# Shaping a nanobody interface with the QdtA cupin protein

The target is a bacterial sugar 3,4-ketoisomerase QdtA cupin domain-containing protein.

Target sequence: MTPSKKLDPKTVVQLPAPFRDDRGMIQNLVDLPLGSALVIHSKKGAVRGNHYHKTDFHYSWLHSGRMIYAHRPVGSTEAPQQWIITPGTLFYSPPMFEHVMVFTEDSVLFVVARNDRHAPDYEADIVRIPPMKVSPEQ

Starting nanobody, numbered sequentially rather than by an antibody scheme: QLQLVESGGGLVQAGGSLRLSCTASGSILAAGWFRQGPGKEREFVAVISRDGTITYYVDSVKGRFTISRDNAKNTLYLQMNSLKSEDTAVYYCAAPDPKTGDGTIYWGKGTRVTVSS

Structure prediction before any mutation:
Amino acid sequence: MTPSKKLDPKTVVQLPAPFRDDRGMIQNLVDLPLGSALVIHSKKGAVRGNHYHKTDFHYSWLHSGRMIYAHRPVGSTEAPQQWIITPGTLFYSPPMFEHVMVFTEDSVLFVVARNDRHAPDYEADIVRIPPMKVSPEQ
Amino acid sequence: QLQLVESGGGLVQAGGSLRLSCTASGSILAAGWFRQGPGKEREFVAVISRDGTITYYVDSVKGRFTISRDNAKNTLYLQMNSLKSEDTAVYYCAAPDPKTGDGTIYWGKGTRVTVSS
Repeated sequence: MTPSKKLDPKTVVQLPAPFRDDRGMIQNLVDLPLGSALVIHSKKGAVRGNHYHKTDFHYSWLHSGRMIYAHRPVGSTEAPQQWIITPGTLFYSPPMFEHVMVFTEDSVLFVVARNDRHAPDYEADIVRIPPMKVSPEQ
Repeated sequence: QLQLVESGGGLVQAGGSLRLSCTASGSILAAGWFRQGPGKEREFVAVISRDGTITYYVDSVKGRFTISRDNAKNTLYLQMNSLKSEDTAVYYCAAPDPKTGDGTIYWGKGTRVTVSS
């Protein structure tokens, strides 16, 4: 019996085709066991992250607004790879990647995470780093 | 102090396969493989979550390399298929310190992979 294939996402996730009918559409986002879900409201100019997780990973879906997401693997001295995130985009933050989110508009972001945010060791999983340098939008 | 020891490197012809192993002296959280090619800086190759449910790869190895783990043996693996000359590098495993609040990343000494044409 062939073992189940593990999910292997890209940073900006290629979403499957939505289901459509005369009532509208359903866009599938994530089909994994997850421990928590949250909605983040961020004002223009807010910066979140500047850390990495030892075990956790996140999928984040931008409902409205605009942001820059940047990440790099732990131990790197290179400039991070970065993306402009617009509404409808799902993006992935792996474990052992330093990352930062810079909100360039008032934004609403939906986040799902592997770890339970209420667990007593949730904060112990986070390693904070000095602010990452992020290039402005062009 | 977490110790990591890579093994399984060697000389292989292009199109061939190798399996690398990394044995840790204790439990591993998330963990990954990195590589440093001749004249290049160390680059990310792959990472796997603690429970093995999700992985992430650099684009150049997607579909050819598979990261996996056996937590009972404190061991991380990298199966490398369809090897190319540009995969020639010293391969390192890396894992964060398991202690709360410690941001240290431990690295192995590396195992050399040479892909000949």

Every structure here is predicted, and every verdict on binding is computed from those models rather than measured.

## The loops around target Lys54

The first step makes L29R and D102T in the binder and is predicted to be severely damaging. Originally, Leu29 rests against target Lys54 and Thr55, and the backbone of Asp102 hydrogen-bonds to that lysine. The variant cannot be placed reliably on the target. Adding a positive charge and removing a negative one near a lysine may be responsible.

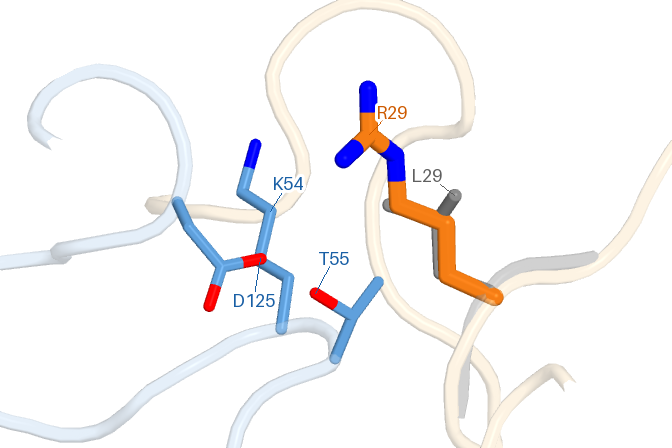
L29R is overlaid on the starting pose near target Lys54 and Thr55, with the old side chain gray, the new one orange and target residues blue. The close-ups each come from a single predicted structure, whose polar contacts are dashed; the text goes by what most predictions agree on, which may be fewer bonds.

## The target's aromatic patch and N-terminal segment

Combining V47T, T55K and Y56K is predicted to be strongly damaging. In the starting binder, Val47 touches target Pro95 and Met96, while Tyr56 lies against target His71, Tyr92, Pro94 and Phe97. No convincing pose remains, perhaps because polar and charged replacements suit this largely nonpolar surface poorly.

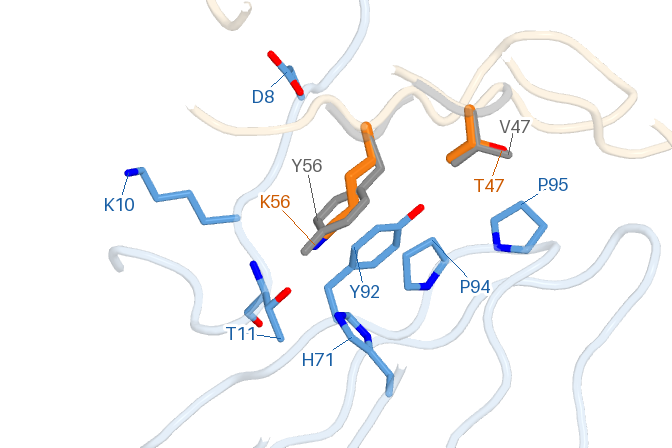
Y56K and V47T are overlaid on the starting pose near target His71, Tyr92, Pro94 and Pro95.

For G32N, V47Y and Y56H, the predicted effect is also very damaging. Binder Gly32 and Val47 both sit near target Met96, so larger side chains could crowd it. Without a dependable model of the variant, that effect cannot be separated from the loss of binder Tyr56.

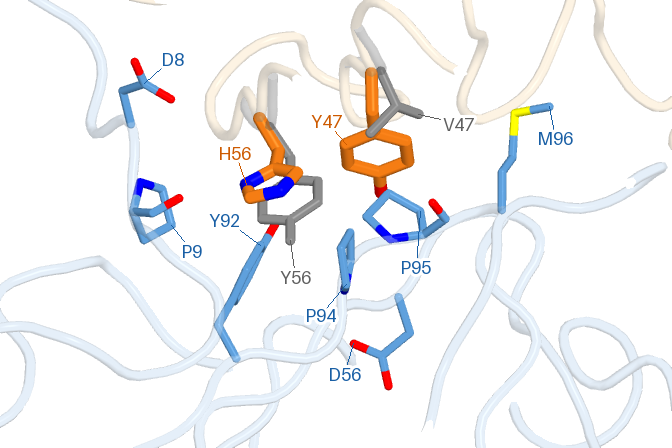
Y56H and V47Y are overlaid on the starting pose beside target Tyr92, Pro95 and Met96.

T55M with D97N is predicted to be advantageous, and this variant becomes the current lead. Binder Met55 keeps the backbone pairing with target Leu7 and adds packing against target Lys6, whose long carbon chain suits methionine. Binder Asn97 makes the same backbone hydrogen bond to target Lys54 as the aspartate did. Either substitution could supply the gain.

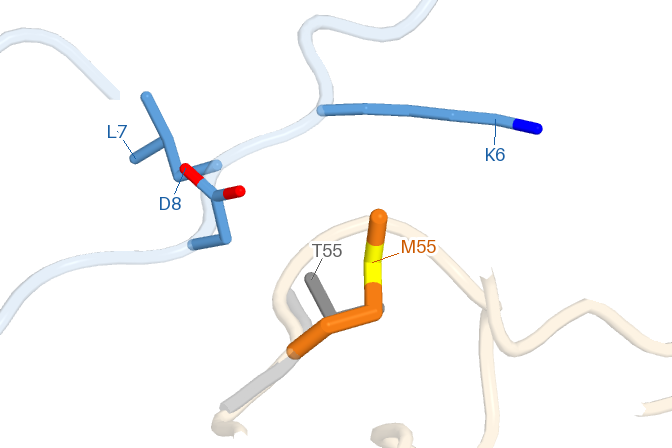
T55M is shown with target Lys6, Leu7 and Asp8.

The next step, S49M with M55D, is predicted to be heavily damaging. Binder Asp55 gives up the contacts with target Lys6 and Leu7. Met49 reaches beyond target Phe57 to Pro95 and Arg114, but binder Ala30 loses its backbone hydrogen bond with target Lys54, suggesting that the added bulk shifts the binder.

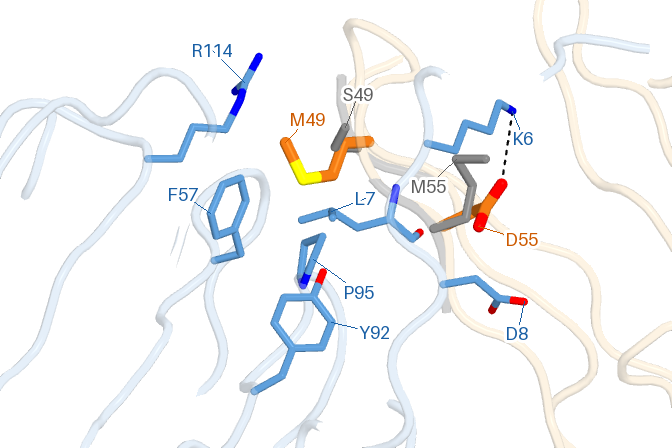
S49M and M55D appear with target Lys6, Leu7, Phe57, Pro95 and Arg114.

Together, V47I, Y56H and T100I are predicted to be strongly damaging. Both isoleucines keep their predecessors' partners. Binder His56 still touches target Tyr92 but turns toward Pro9 and Lys10, losing the tyrosine's hydrogen bonds to target Thr11 and His71 and its packing on Pro94 and Phe97. This is the most visible change, though not a proven cause.

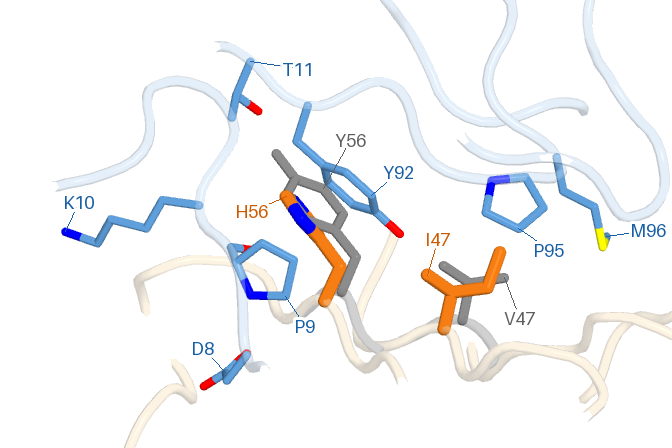
Y56H and V47I are shown near target Pro9, Lys10, Tyr92, Pro95 and Met96.

## The surface around target Phe57, Thr55 and Arg114

The pair T53D and I54F is predicted to be advantageous and is carried forward. Binder Asp53 trades a backbone bond with target Leu7 for contact with Phe57 and a salt bridge to Arg114. Binder Phe54 leaves target Leu7 and Pro9, keeps Phe57, Tyr59 and Tyr92, and reaches Pro94 and Pro95. Both charge pairing and ring packing plausibly help.

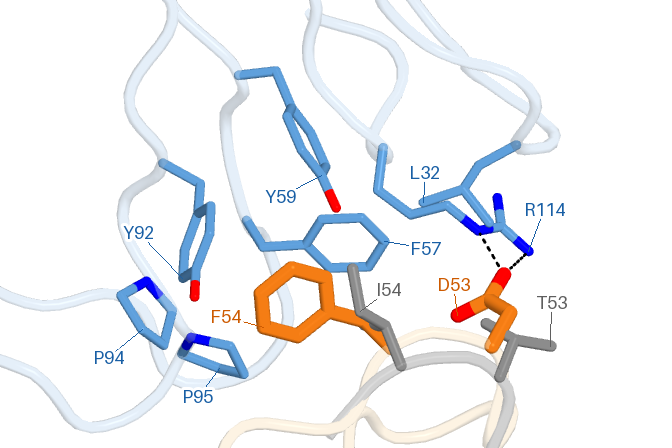
I54F and T53D are drawn with target Phe57, Tyr59, Tyr92 and Arg114.

L29D with D53S is predicted to be severely damaging. Serine cannot form the salt bridge to target Arg114, and aspartate replaces the leucine that lay against target Lys54 and Thr55. The variant finds no reliable pose, so either loss may matter.

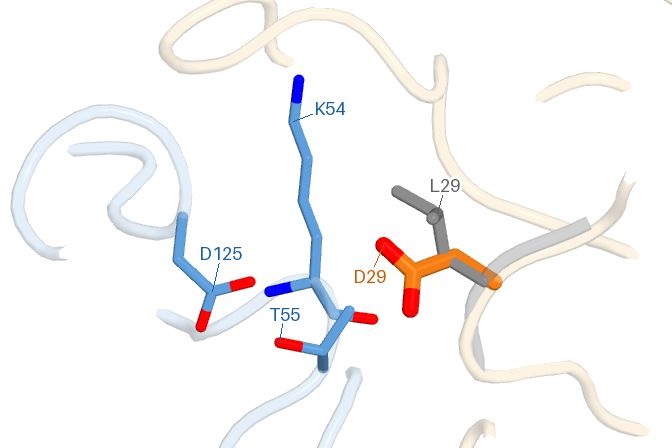
L29D is overlaid on the current lead's pose near target Lys54, Thr55 and Asp125.

With R50T and F54W, the predicted result is very damaging. Binder Trp54 contacts target Leu7, Leu32 and Phe57 but abandons both tyrosines and both prolines, while Thr50 only grazes target Thr55. Binder Ala30 also loses its backbone bond. Tryptophan may be too large to sit where phenylalanine did.

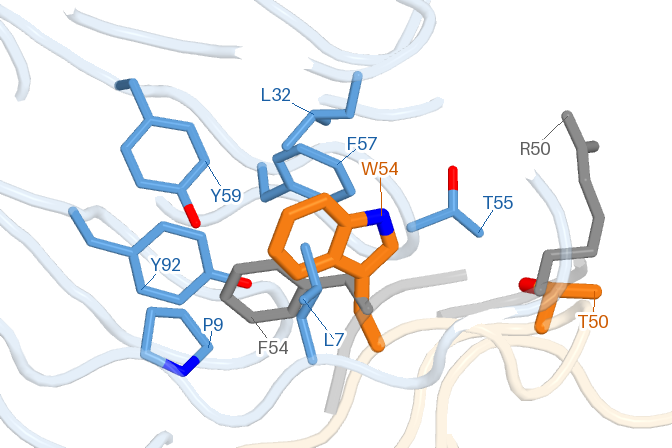
F54W and R50T appear among target Leu7, Leu32, Thr55, Phe57 and Tyr92.

Introducing L29D and R50D is predicted to be strongly damaging. Binder Asp50 gains a salt bridge to target Arg114, but Asp29 no longer touches target Lys54, and binder Ser49 and Asp53 come away from target Phe57. The new charge pair apparently cannot repay the lost packing.

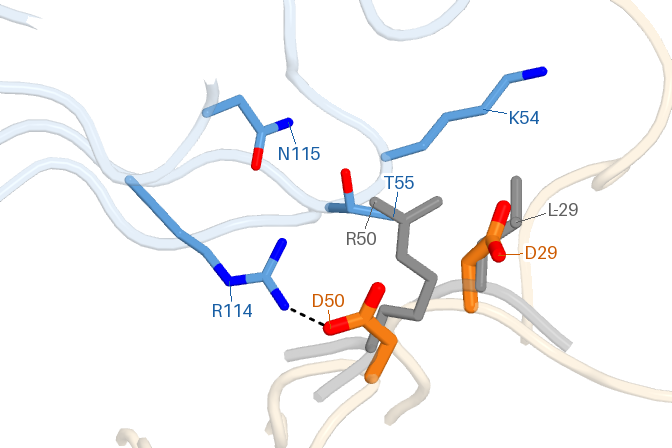
R50D and L29D are shown with target Lys54, Thr55 and Arg114.

S49T with F54I is predicted to be advantageous, giving a new current lead. Binder Thr49, one methyl group larger than serine, holds target Phe57 and adds Pro95. Binder Ile54 retains only target Phe57 and Tyr92, and binder Asp53 loses some packing. The threonine is a tempting explanation, but it is not tested alone.

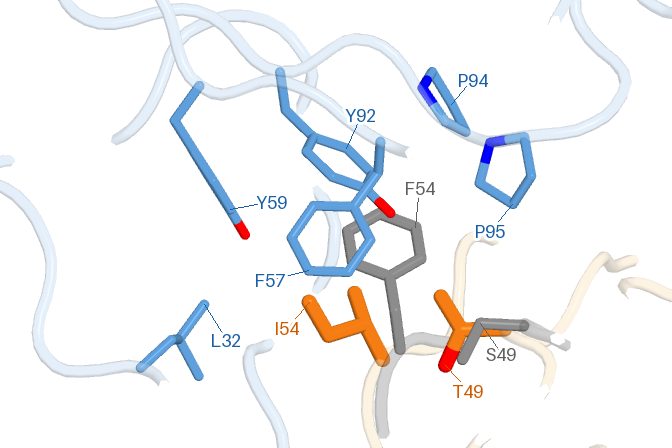
F54I and S49T are drawn beside target Phe57, Tyr92 and Pro95.

## The aromatic patch and the edge at target Tyr52 and Val127

Y56S, A95L and K99E together are predicted to be tolerated, with essentially no change, so the current lead stays. Binder Ser56 loses the tyrosine's hydrogen bonds and most of its packing, Leu95 has no stable partner, and Glu99 keeps the backbone bond to target Lys54. Meanwhile, binder residues 53 to 55 gain contacts with target Leu7, which may compensate. Tyr56 is therefore replaceable in this setting, despite its many contacts.

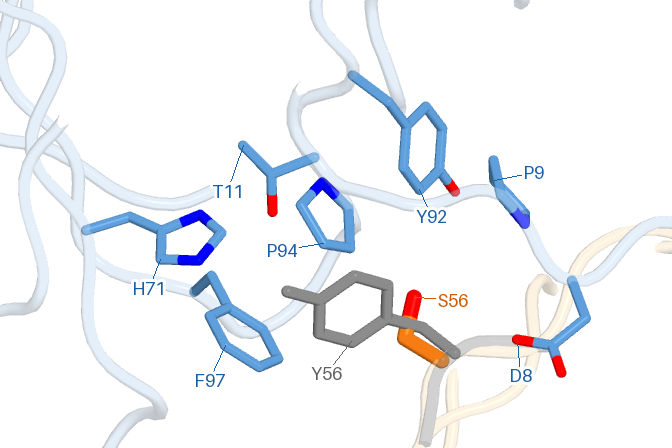
Y56S is shown with target Thr11, His71, Tyr92, Pro94 and Phe97.

The step combining G52I and G103F is predicted to be heavily damaging. Binder Ile52 reaches target Pro33, and Phe103 reaches target Ala124 and Val127. However, the backbone bonds from binder position 103 to target Tyr52 and from binder Ala30 to target Lys54 disappear. The bulky newcomers seem to make their contacts by displacing the loops.

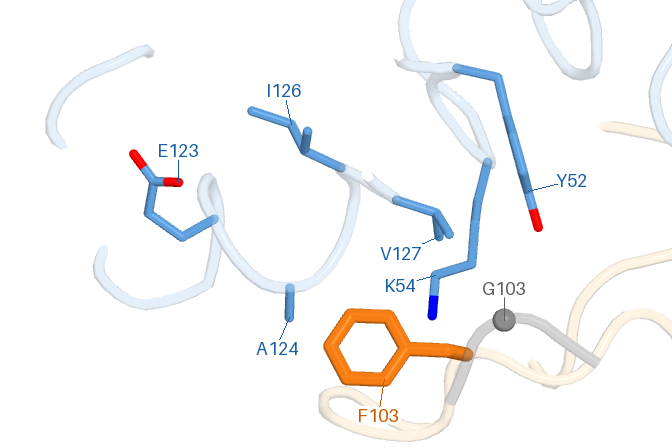
G103F appears near target Tyr52, Lys54, Ala124 and Val127.

I54V, A95V and G103V are predicted to be advantageous, and all three enter the current lead. Binder Val103 touches target Val127 while preserving the bond to Tyr52, which phenylalanine did not manage. Val54 adds target Leu7 and Pro9 to its partners, and the backbones of binder Asp53 and Met55 pair with that leucine. Binder Lys62 gains a hydrogen bond to target Asp8, while Val95 only brushes target Met96. Compact side chains may let the backbones settle closer.

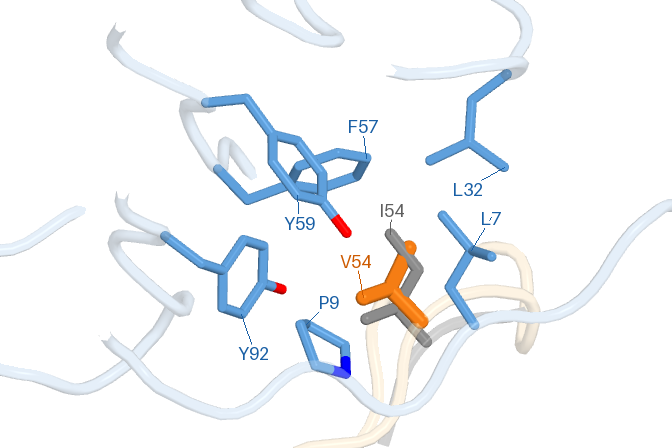
I54V is drawn among target Leu7, Pro9, Phe57 and Tyr92.

For R50A with K99E, the predicted effect is strongly damaging. Binder Ala50 loses contact with target Thr55, and binder Leu29 and Ala30 lose their packing and backbone bond, respectively, with target Lys54. Glu99 keeps its backbone bond and appeared earlier in a tolerated variant, so removing the arginine is the likelier cause.

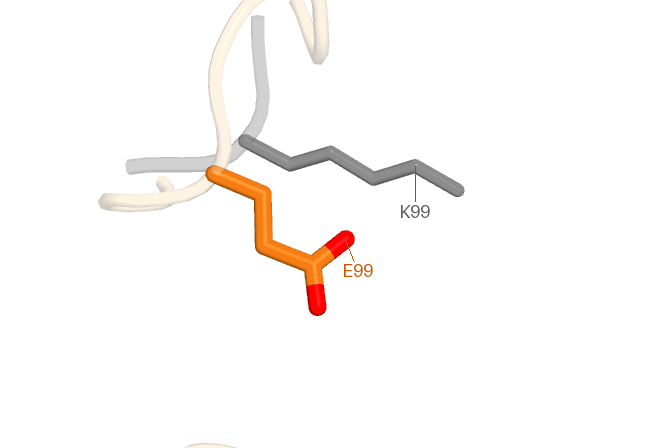
K99E is shown with no target residue close enough to draw.

N97D with V103I is predicted to be very damaging. Both residues keep their contacts, so the local picture does not explain the result. Farther away, binder Val54 loses target Tyr92 and binder Tyr56 loses target His71, which may reflect a shift of the whole pose.

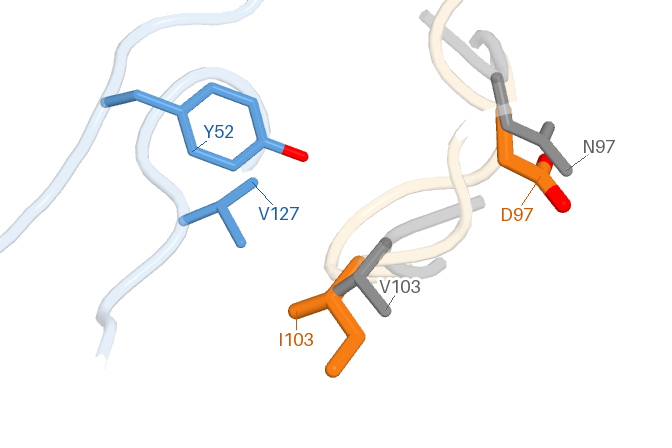
V103I and N97D appear with target Tyr52 and Val127.

Making V54F, M55T and T100D is predicted to be severely damaging. No trustworthy pose emerges. Binder Phe54 and Thr55 each occurred in earlier leads, which casts suspicion on the new charge where Thr100 touched target Ala124. The phenylalanine may also fit poorly in this background, and threonine may forfeit the packing on target Lys6.

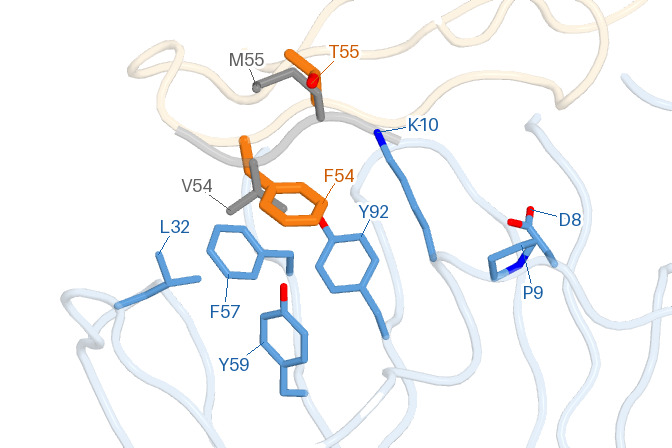
V54F and M55T are overlaid on the current lead's pose near target Pro9, Phe57, Tyr59 and Tyr92.

L29P with V103P is predicted to be tolerated, a neutral result that leaves the current lead in place. Binder Pro29 only skims target Lys54 and Thr55, while Pro103 keeps the backbone bond to target Tyr52 but loses Val127. Proline's rigidity might offset the reduced packing.

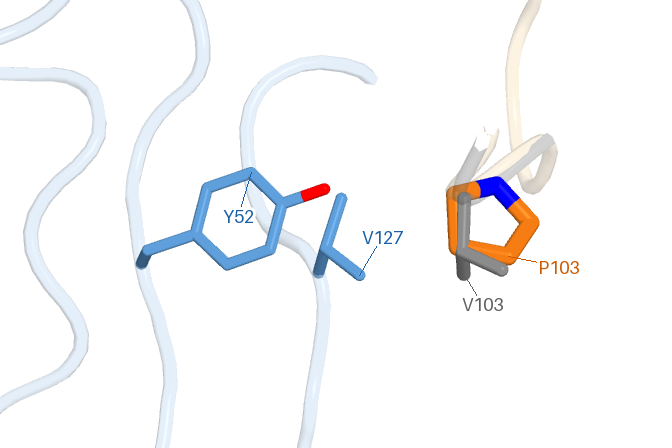
V103P is shown beside target Tyr52 and Val127.

## The whole interface

The best design carries S49T, T53D, I54V, T55M, A95V, D97N and G103V. It is predicted to bind far better than the start, with a confidently modelled interface.

Final sequence: QLQLVESGGGLVQAGGSLRLSCTASGSILAAGWFRQGPGKEREFVAVITRDGDVMYYVDSVKGRFTISRDNAKNTLYLQMNSLKSEDTAVYYCAVPNPKTGDVTIYWGKGTRVTVSS

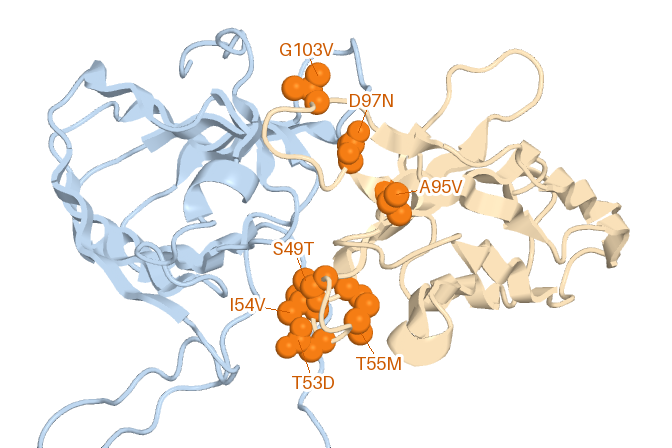
The whole complex has the target in pale blue and the binder in pale orange, with side chains that differ from the start as orange spheres.

The predictions favor a binder anchored by backbone hydrogen bonds: positions 53 and 55 to target Leu7, positions 30, 97, 99 and 102 to target Lys54, and position 103 to target Tyr52. Every variant seen to lose the Ala30 bond fares much worse.

Around these anchors, they favor modest side chains: threonine at binder position 49 and valine at 54 against target Phe57, and valine or proline at 103. Methionine suits position 55, neutral asparagine 97, and arginine 50 beside target Thr55. Binder Asp51 and Asp53 complement target Arg114. Binder Phe34, Phe44, Val47 and Tyr56 cover the target's nonpolar surface, although the tyrosine can be replaced in at least one combination.

The predictions disfavor charge at binder position 29 or 55, removal of Arg50, and extra bulk such as Met49, Trp54 or Phe103. Because the substitutions are always tested in groups, each preference remains an inference about the combinations tried.